Q: What is the target, and where does the binder sit?

A: The target is pEK499-p136, a HEPN domain-containing protein from Bacteroidales. The site is largely helical, with strands and loops contributing, and the binder, a 73-residue minibinder, lays its second and third helices against it. Every structure and binding change here is a model's prediction, not a measurement.

Q: The target sequence is: MSNYQNRIDFISRTRQILVQYEHNCNSEKTLFMNCCVGLLIMPQQCADHDKNISVDGLVDYENWGIDTTKITANEHRKGVDKNSIENIAYHIRNSICHYRFDIMNCNVENIENIHIMDKSGDDVNAPITFDLELSFDDFRKFVLKYADKLEEKLTNS

The starting binder is: YNALVEAVKKAGLTAKEVMIIVIDMTKLLPKTFKIIDKDKSLSDKEKLKLEKKAIDKYYENLLAINLGYEHQN

Predicted structure:
Amino acid sequence: MSNYQNRIDFISRTRQILVQYEHNCNSEKTLFMNCCVGLLIMPQQCADHDKNISVDGLVDYENWGIDTTKITANEHRKGVDKNSIENIAYHIRNSICHYRFDIMNCNVENIENIHIMDKSGDDVNAPITFDLELSFDDFRKFVLKYADKLEEKLTNS
Amino acid sequence: YNALVEAVKKAGLTAKEVMIIVIDMTKLLPKTFKIIDKDKSLSDKEKLKLEKKAIDKYYENLLAINLGYEHQN
Repeated sequence: MSNYQNRIDFISRTRQILVQYEHNCNSEKTLFMNCCVGLLIMPQQCADHDKNISVDGLVDYENWGIDTTKITANEHRKGVDKNSIENIAYHIRNSICHYRFDIMNCNVENIENIHIMDKSGDDVNAPITFDLELSFDDFRKFVLKYADKLEEKLTNS
Repeated sequence: YNALVEAVKKAGLTAKEVMIIVIDMTKLLPKTFKIIDKDKSLSDKEKLKLEKKAIDKYYENLLAINLGYEHQN
């Protein structure tokens, strides 16, 4: 079986956990956040770096949980639009993979915000290449939408 | 499963520390797939079975970590 099947299985199982945990009395935002981390990291790690997620046409940033006016630093590769989903996802994944985030206003039952920061290196003096603070709900929207697009692409391959 | 739940429950971790553990665990899964895929002694069917078991173990650990964090004292 191809690597695509394992990635599709991972995405599907993670989404099922997220759906099951969505019932209203559940304040388990930490499990949701951890599932979102898995969706963001694991499929891309198997794809080895890929910019496989391009969004054709105009991006509905609200449905992606992104307010581009709140991004205070945003470097991009030549030929890649800084506000593209590809560039934003690259920075968010890289920030999380290098532990460059802060969980804000949280306790065991609640997470309100995540502050995501990407840097060009591990040095304390390394330039900040991306800086975004977003609510838990907006982060969740981004990751779920991202996983939808990745699964769609893997299924159609 | 129960041993991991109890270890996390006793550790007194912050939400970020829990996420770091999950991030590290998530990074290991593709590495495990590469090791399995490169093993010349395994058939393709055996590779798939081992990779599925690795995914099953990943989710068992994920849920145990979350349960331990929920009930930490």

Do the binder substitutions I20M, D24V and E70W together reduce affinity?

A: Yes, predicted affinity decreases. In binder helix 2, Ile20 rests against target Tyr99 and Asp24 hydrogen-bonds to it, but neither replacement keeps a steady contact. Binder Lys16 also loses its links to target Phe101 and Asp102. In helix 3, Trp70 removes a like-charge pairing with target Glu28 and meets target Ser27 and Leu31. The helix 2 losses probably outweigh the gains, though no substitution is isolated.

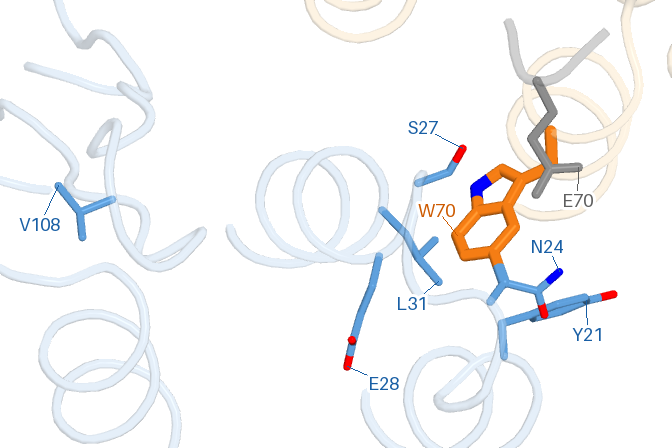
E70W is shown with the old side chain gray, the new one orange, and target residues, including Ser27, Glu28 and Leu31, blue. Here and below, any dashes link polar atoms that lie close in one sampled model; the text follows the consensus of the predictions, so the two can differ.

Q: Does L48Q strengthen the starting binder's hold?

A: No, predicted binding stays roughly where it was. Leucine and the more polar glutamine both lean on target Met1 from helix 3, so this contact seems undemanding. Leu48 stays.

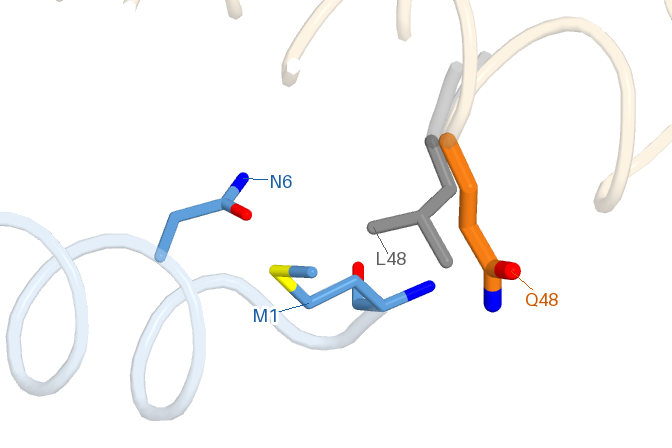
L48Q is shown with target Met1 and Asn6.

Q: Imagine a mutant that differs from the start only by D24F and K27Y. How does its affinity compare?

A: It is predicted to be lower. Binder Asp24 hydrogen-bonds to target Tyr99, and binder Lys27 to the backbone of target Cys97. Bulky rings may be poor substitutes for these polar groups, but the mutant cannot be placed reliably, so its contacts are unknown.

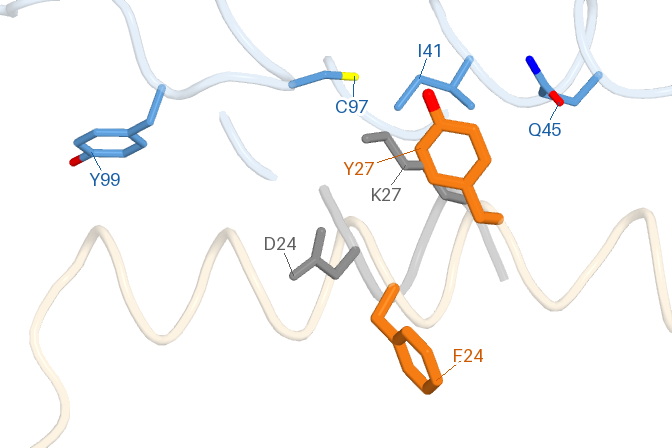
K27Y and D24F are shown with target Ile41, Gln45, Cys97 and Tyr99.

Q: Is the effect of D24F, P30S and N66F positive, negative or null?

A: Negative, in the prediction. Besides replacing Asp24, this removes binder Pro30, which nestles against target Met42, Gln45 and Cys46, and binder Asn66, which hydrogen-bonds to the backbone of target Leu31. The new arrangement is uncertain. Every weakened mutant so far lacks Asp24, which suggests that it matters without proving it.

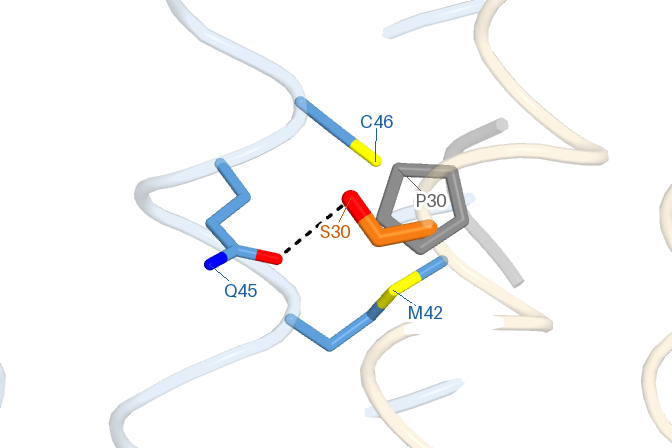
P30S is shown with target Met42, Gln45 and Cys46.

Q: In which direction does N66G alone push binding?

A: Nowhere much; modelled binding stays put. Glycine gives up the hydrogen bond and contact with target Leu31. Meanwhile binder Leu62 meets target Asn34, and binder Tyr69 leaves target Val108. The Asn66 side chain looks dispensable, but the start remains the best design so far.

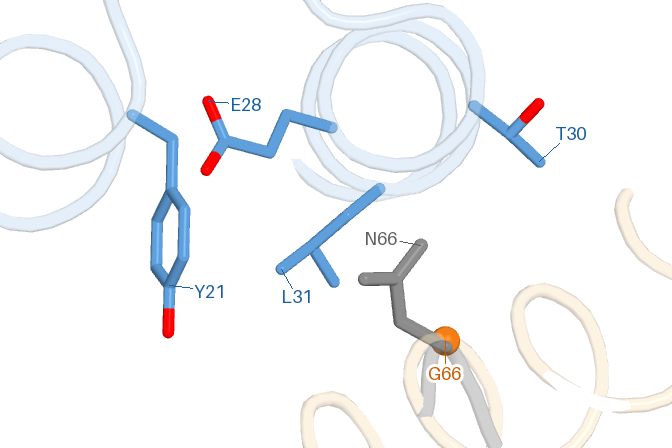
N66G is shown with target Tyr21, Glu28, Thr30 and Leu31.

Q: Do F33D, L62I and E70N reduce affinity?

A: No, predicted affinity seems steady. Binder Phe33 lies against target Asn6, Met42 and Cys46, and aspartate keeps none of these contacts. Binder position 62 only grazes the target either way, while Asn70 drops the charge near target Glu28 and touches target Ser27. A loss and a gain may cancel, or both may be minor. Nothing is carried forward.

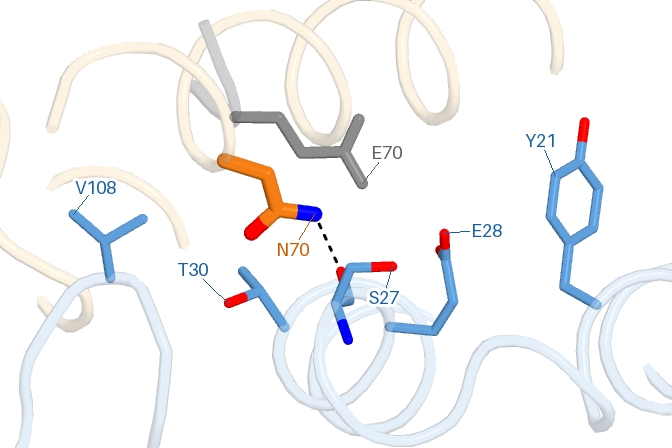
E70N is shown with target Ser27, Glu28 and their neighbours.

Q: Does A15P strengthen the binder's hold?

A: Yes, it strengthens predicted binding. Binder Ala15, early in helix 2, hardly reaches target Ile103 and Cys106, whereas proline's ring settles against both. Proline is often comfortable near the start of a helix, so it may add nonpolar contact at little cost. Among other shifts, binder Lys27 gains a hydrogen bond to target Tyr99. This becomes the best design so far.

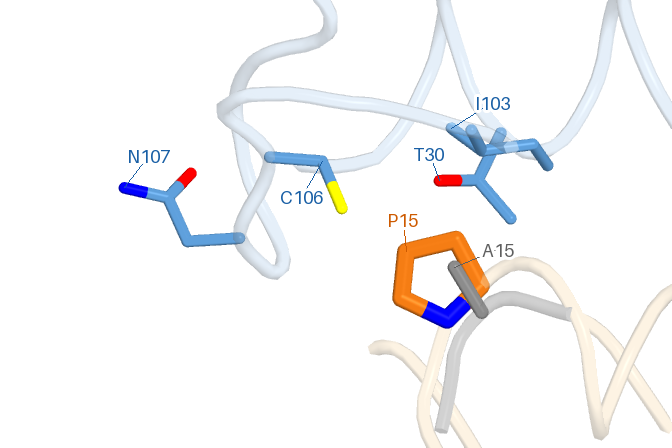
A15P is shown with target Thr30, Ile103, Cys106 and Asn107.

Q: Imagine that design with P15A, V18Q and Y59F. How does its affinity compare?

A: Predicted affinity is comparable. Restoring alanine gives up the proline's contacts, but binder Gln18 hydrogen-bonds to target Asn34, which valine only brushed. Binder Phe59 keeps the ring against target Phe10, Arg13, Thr14 and Ile17 while losing tyrosine's hydrogen bonds. The other substitutions may make up for the proline, but the mutant is not kept.

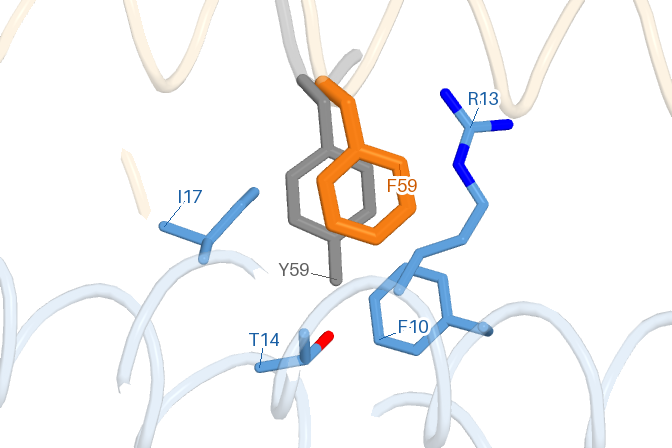
Y59F is shown with target Phe10, Arg13, Thr14 and Ile17.

Q: Is the effect of V18N alone positive, negative or null?

A: Null, as modelled. Binder Asn18 also hydrogen-bonds to target Asn34. Polar groups must shed water to pair up, which may be why the new bond brings no clear benefit. Val18 stays.

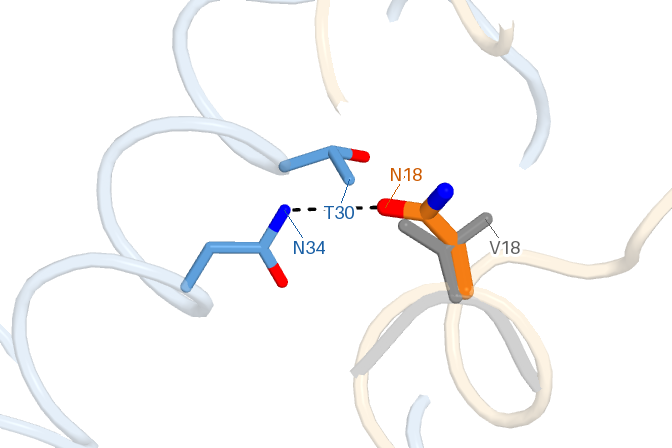
V18N is shown with target Thr30 and Asn34.

Q: In which direction do M19H, L48H and Y58I push binding?

A: Sharply downward in the prediction. Binder Met19 fits among target Met33, Val37, Ile96 and Phe101, binder Tyr58 leans on target Phe10, and binder Leu48 makes only glancing contact. A rigid, polar histidine plausibly suits that greasy patch less than flexible methionine does. Still, the mutant has no trustworthy placement, and the other substitutions may share the blame.

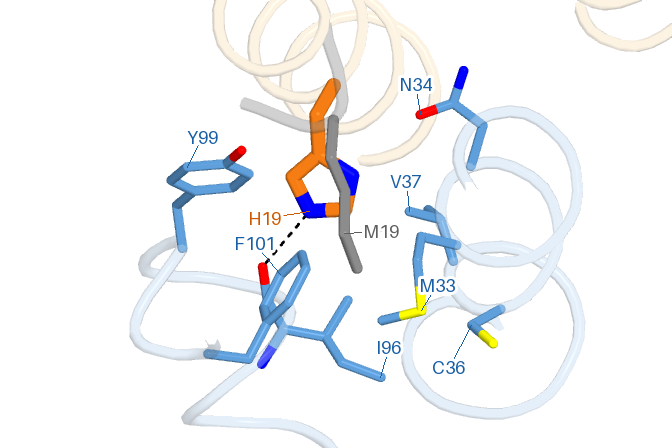
M19H is shown with target residues including Met33, Val37, Ile96 and Phe101.

Q: Do V5A, K52E and Y59F reduce affinity?

A: No, predicted affinity increases. Binder position 5, in helix 1, has no lasting target contact either way. Binder Lys52 forms a salt bridge with target Asp9, which glutamate loses, and Phe59 again keeps the ring contacts without the hydrogen bonds. Helix 2 gains some contacts and loses others, so the contacts do not explain the improvement. All three substitutions join Pro15 in the best design so far.

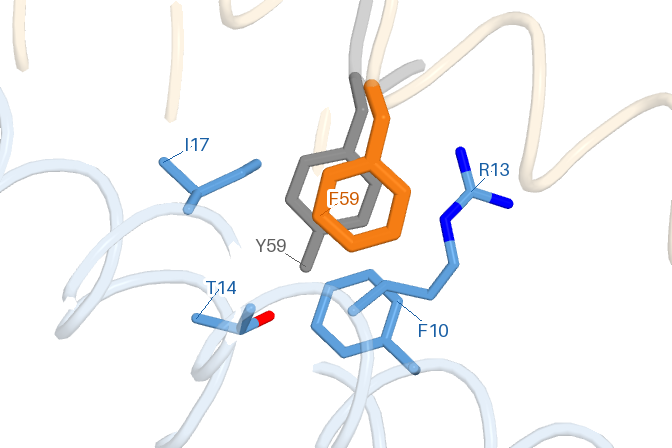
Y59F is shown beside target Phe10, Arg13, Thr14 and Ile17.

Q: Do V22F, D56W and F59Y strengthen that design's hold?

A: No, predicted binding gets far weaker. Binder Val22 sits against target Asn34 and Val37, where phenylalanine may not fit, and tryptophan cannot reproduce binder Asp56's salt bridge with target Arg13. Earlier designs accommodate Tyr59, so the two enlargements are likelier causes, although the mutant's position is too uncertain to tell.

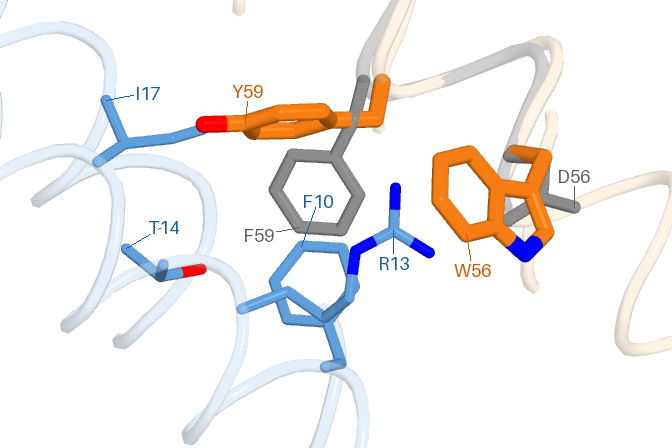
F59Y and D56W are shown with target Phe10, Arg13, Thr14 and Ile17, the mutant laid onto the earlier design's pose.

Q: Imagine the best design so far with only E51Q and N66V added. How does its affinity compare?

A: It is expected to be roughly unchanged. Binder Gln51 hydrogen-bonds to target Asn6 as glutamate does, and binder Val66 touches target Leu31 as asparagine does. The preserved contacts fit the outcome, and neither substitution is kept.

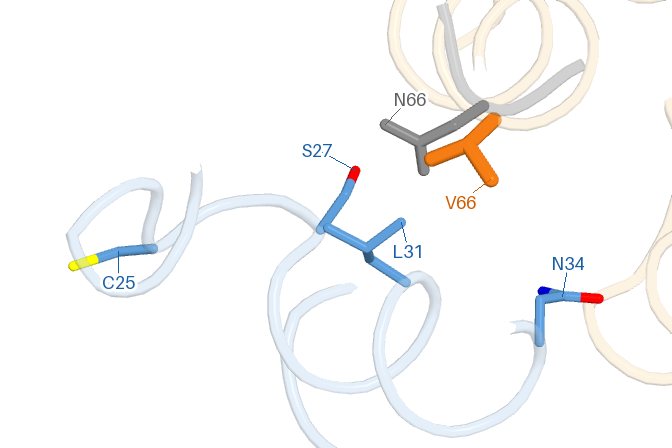
N66V is shown with target Cys25, Ser27, Leu31 and Asn34.

Q: Is the effect of D44K positive, negative or null?

A: Negative, by prediction. Binder Asp44, in helix 3, has no stable target contact, and lysine merely skims target Asn3. Farther off, binder Lys16 loses its hydrogen bond to the backbone of target Tyr99, and binder Met19 leaves target Ile103. The local contacts offer no clear cause.

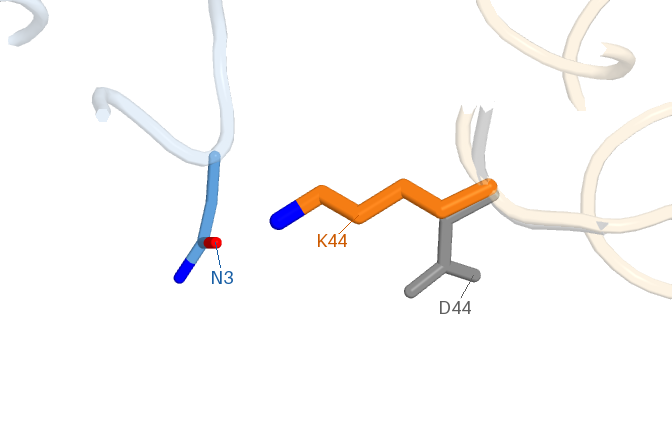
D44K is shown with target Asn3, the old binder laid onto the new pose.

Q: In which direction do P30V and E70N push binding?

A: Upward, as modelled. Binder Pro30 touches target Gln45 and Cys46, whereas valine touches target Met42 and Gln45 and restores a backbone amide hydrogen that may steady helix 2. Binder Glu70 has no steady contact here, but asparagine hydrogen-bonds to target Glu28, an acid better matched by a neutral donor. Binder Lys27 also bonds to target Tyr99, and binder Tyr69 meets target Val108. Both substitutions are carried forward, though their contributions cannot be separated.

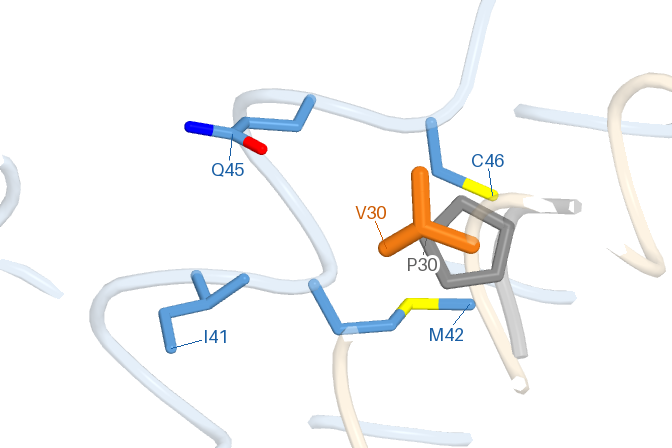
P30V is shown with target Ile41, Met42, Gln45 and Cys46.

Q: Does D44K reduce the affinity of this updated binder?

A: No, predicted affinity seems steady. Where aspartate has no regular partner, binder Lys44 just grazes target Met1. Its earlier cost may depend on the surrounding design, but it helps in neither setting, so Asp44 stays.

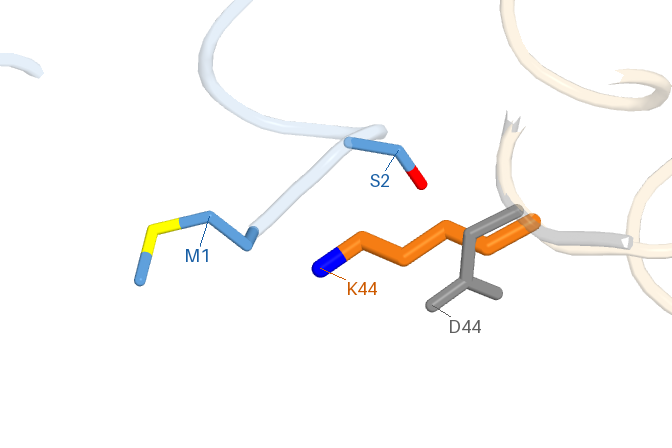
D44K is shown with target Met1 and Ser2.

Q: Which design is best overall?

A: The one carrying V5A, A15P, P30V, K52E, Y59F and E70N. It is predicted to bind far better than the start, with a confidently modelled interface. Its sequence is: YNALAEAVKKAGLTPKEVMIIVIDMTKLLVKTFKIIDKDKSLSDKEKLKLEEKAIDKYFENLLAINLGYNHQN

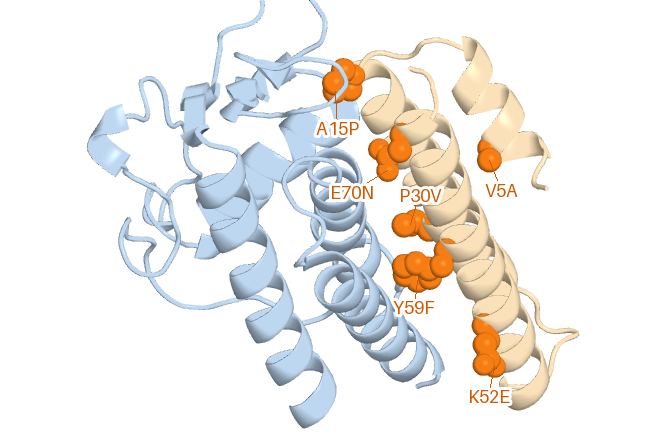
The whole final complex is shown with the target pale blue, the binder pale orange and the side chains that differ from the start as orange spheres.

Q: What does this target want from a binder?

A: The predictions favor a nonpolar core edged by polar contacts. On binder helix 2, Met19 and Ile23 cover the patch around target Met33, Val37, Ile96 and Phe101, with compact Val22 alongside, while Thr26, Leu29 and Val30 gather around target Met42. Proline at binder position 15 is the only substitution that helps when made alone. On helix 3, aromatic rings at 58 and 59 meet target Phe10, and position 59 needs no hydroxyl.

Around that core, the favored design pairs binder Lys16 with target Asp102, binder Asp24 and Lys27 with target Tyr99, binder Asp56 with target Arg13, and a neutral amide at binder position 70 with target Glu28. Binder positions 18, 48, 51 and 66 each tolerate some change without predicted gain.

The predictions argue against trading the polar side chains at binder positions 24, 27 and 56 for greasy or aromatic ones, putting histidine at 19, or enlarging 22. Each of those cautions is inferred from mutants carrying several substitutions at once.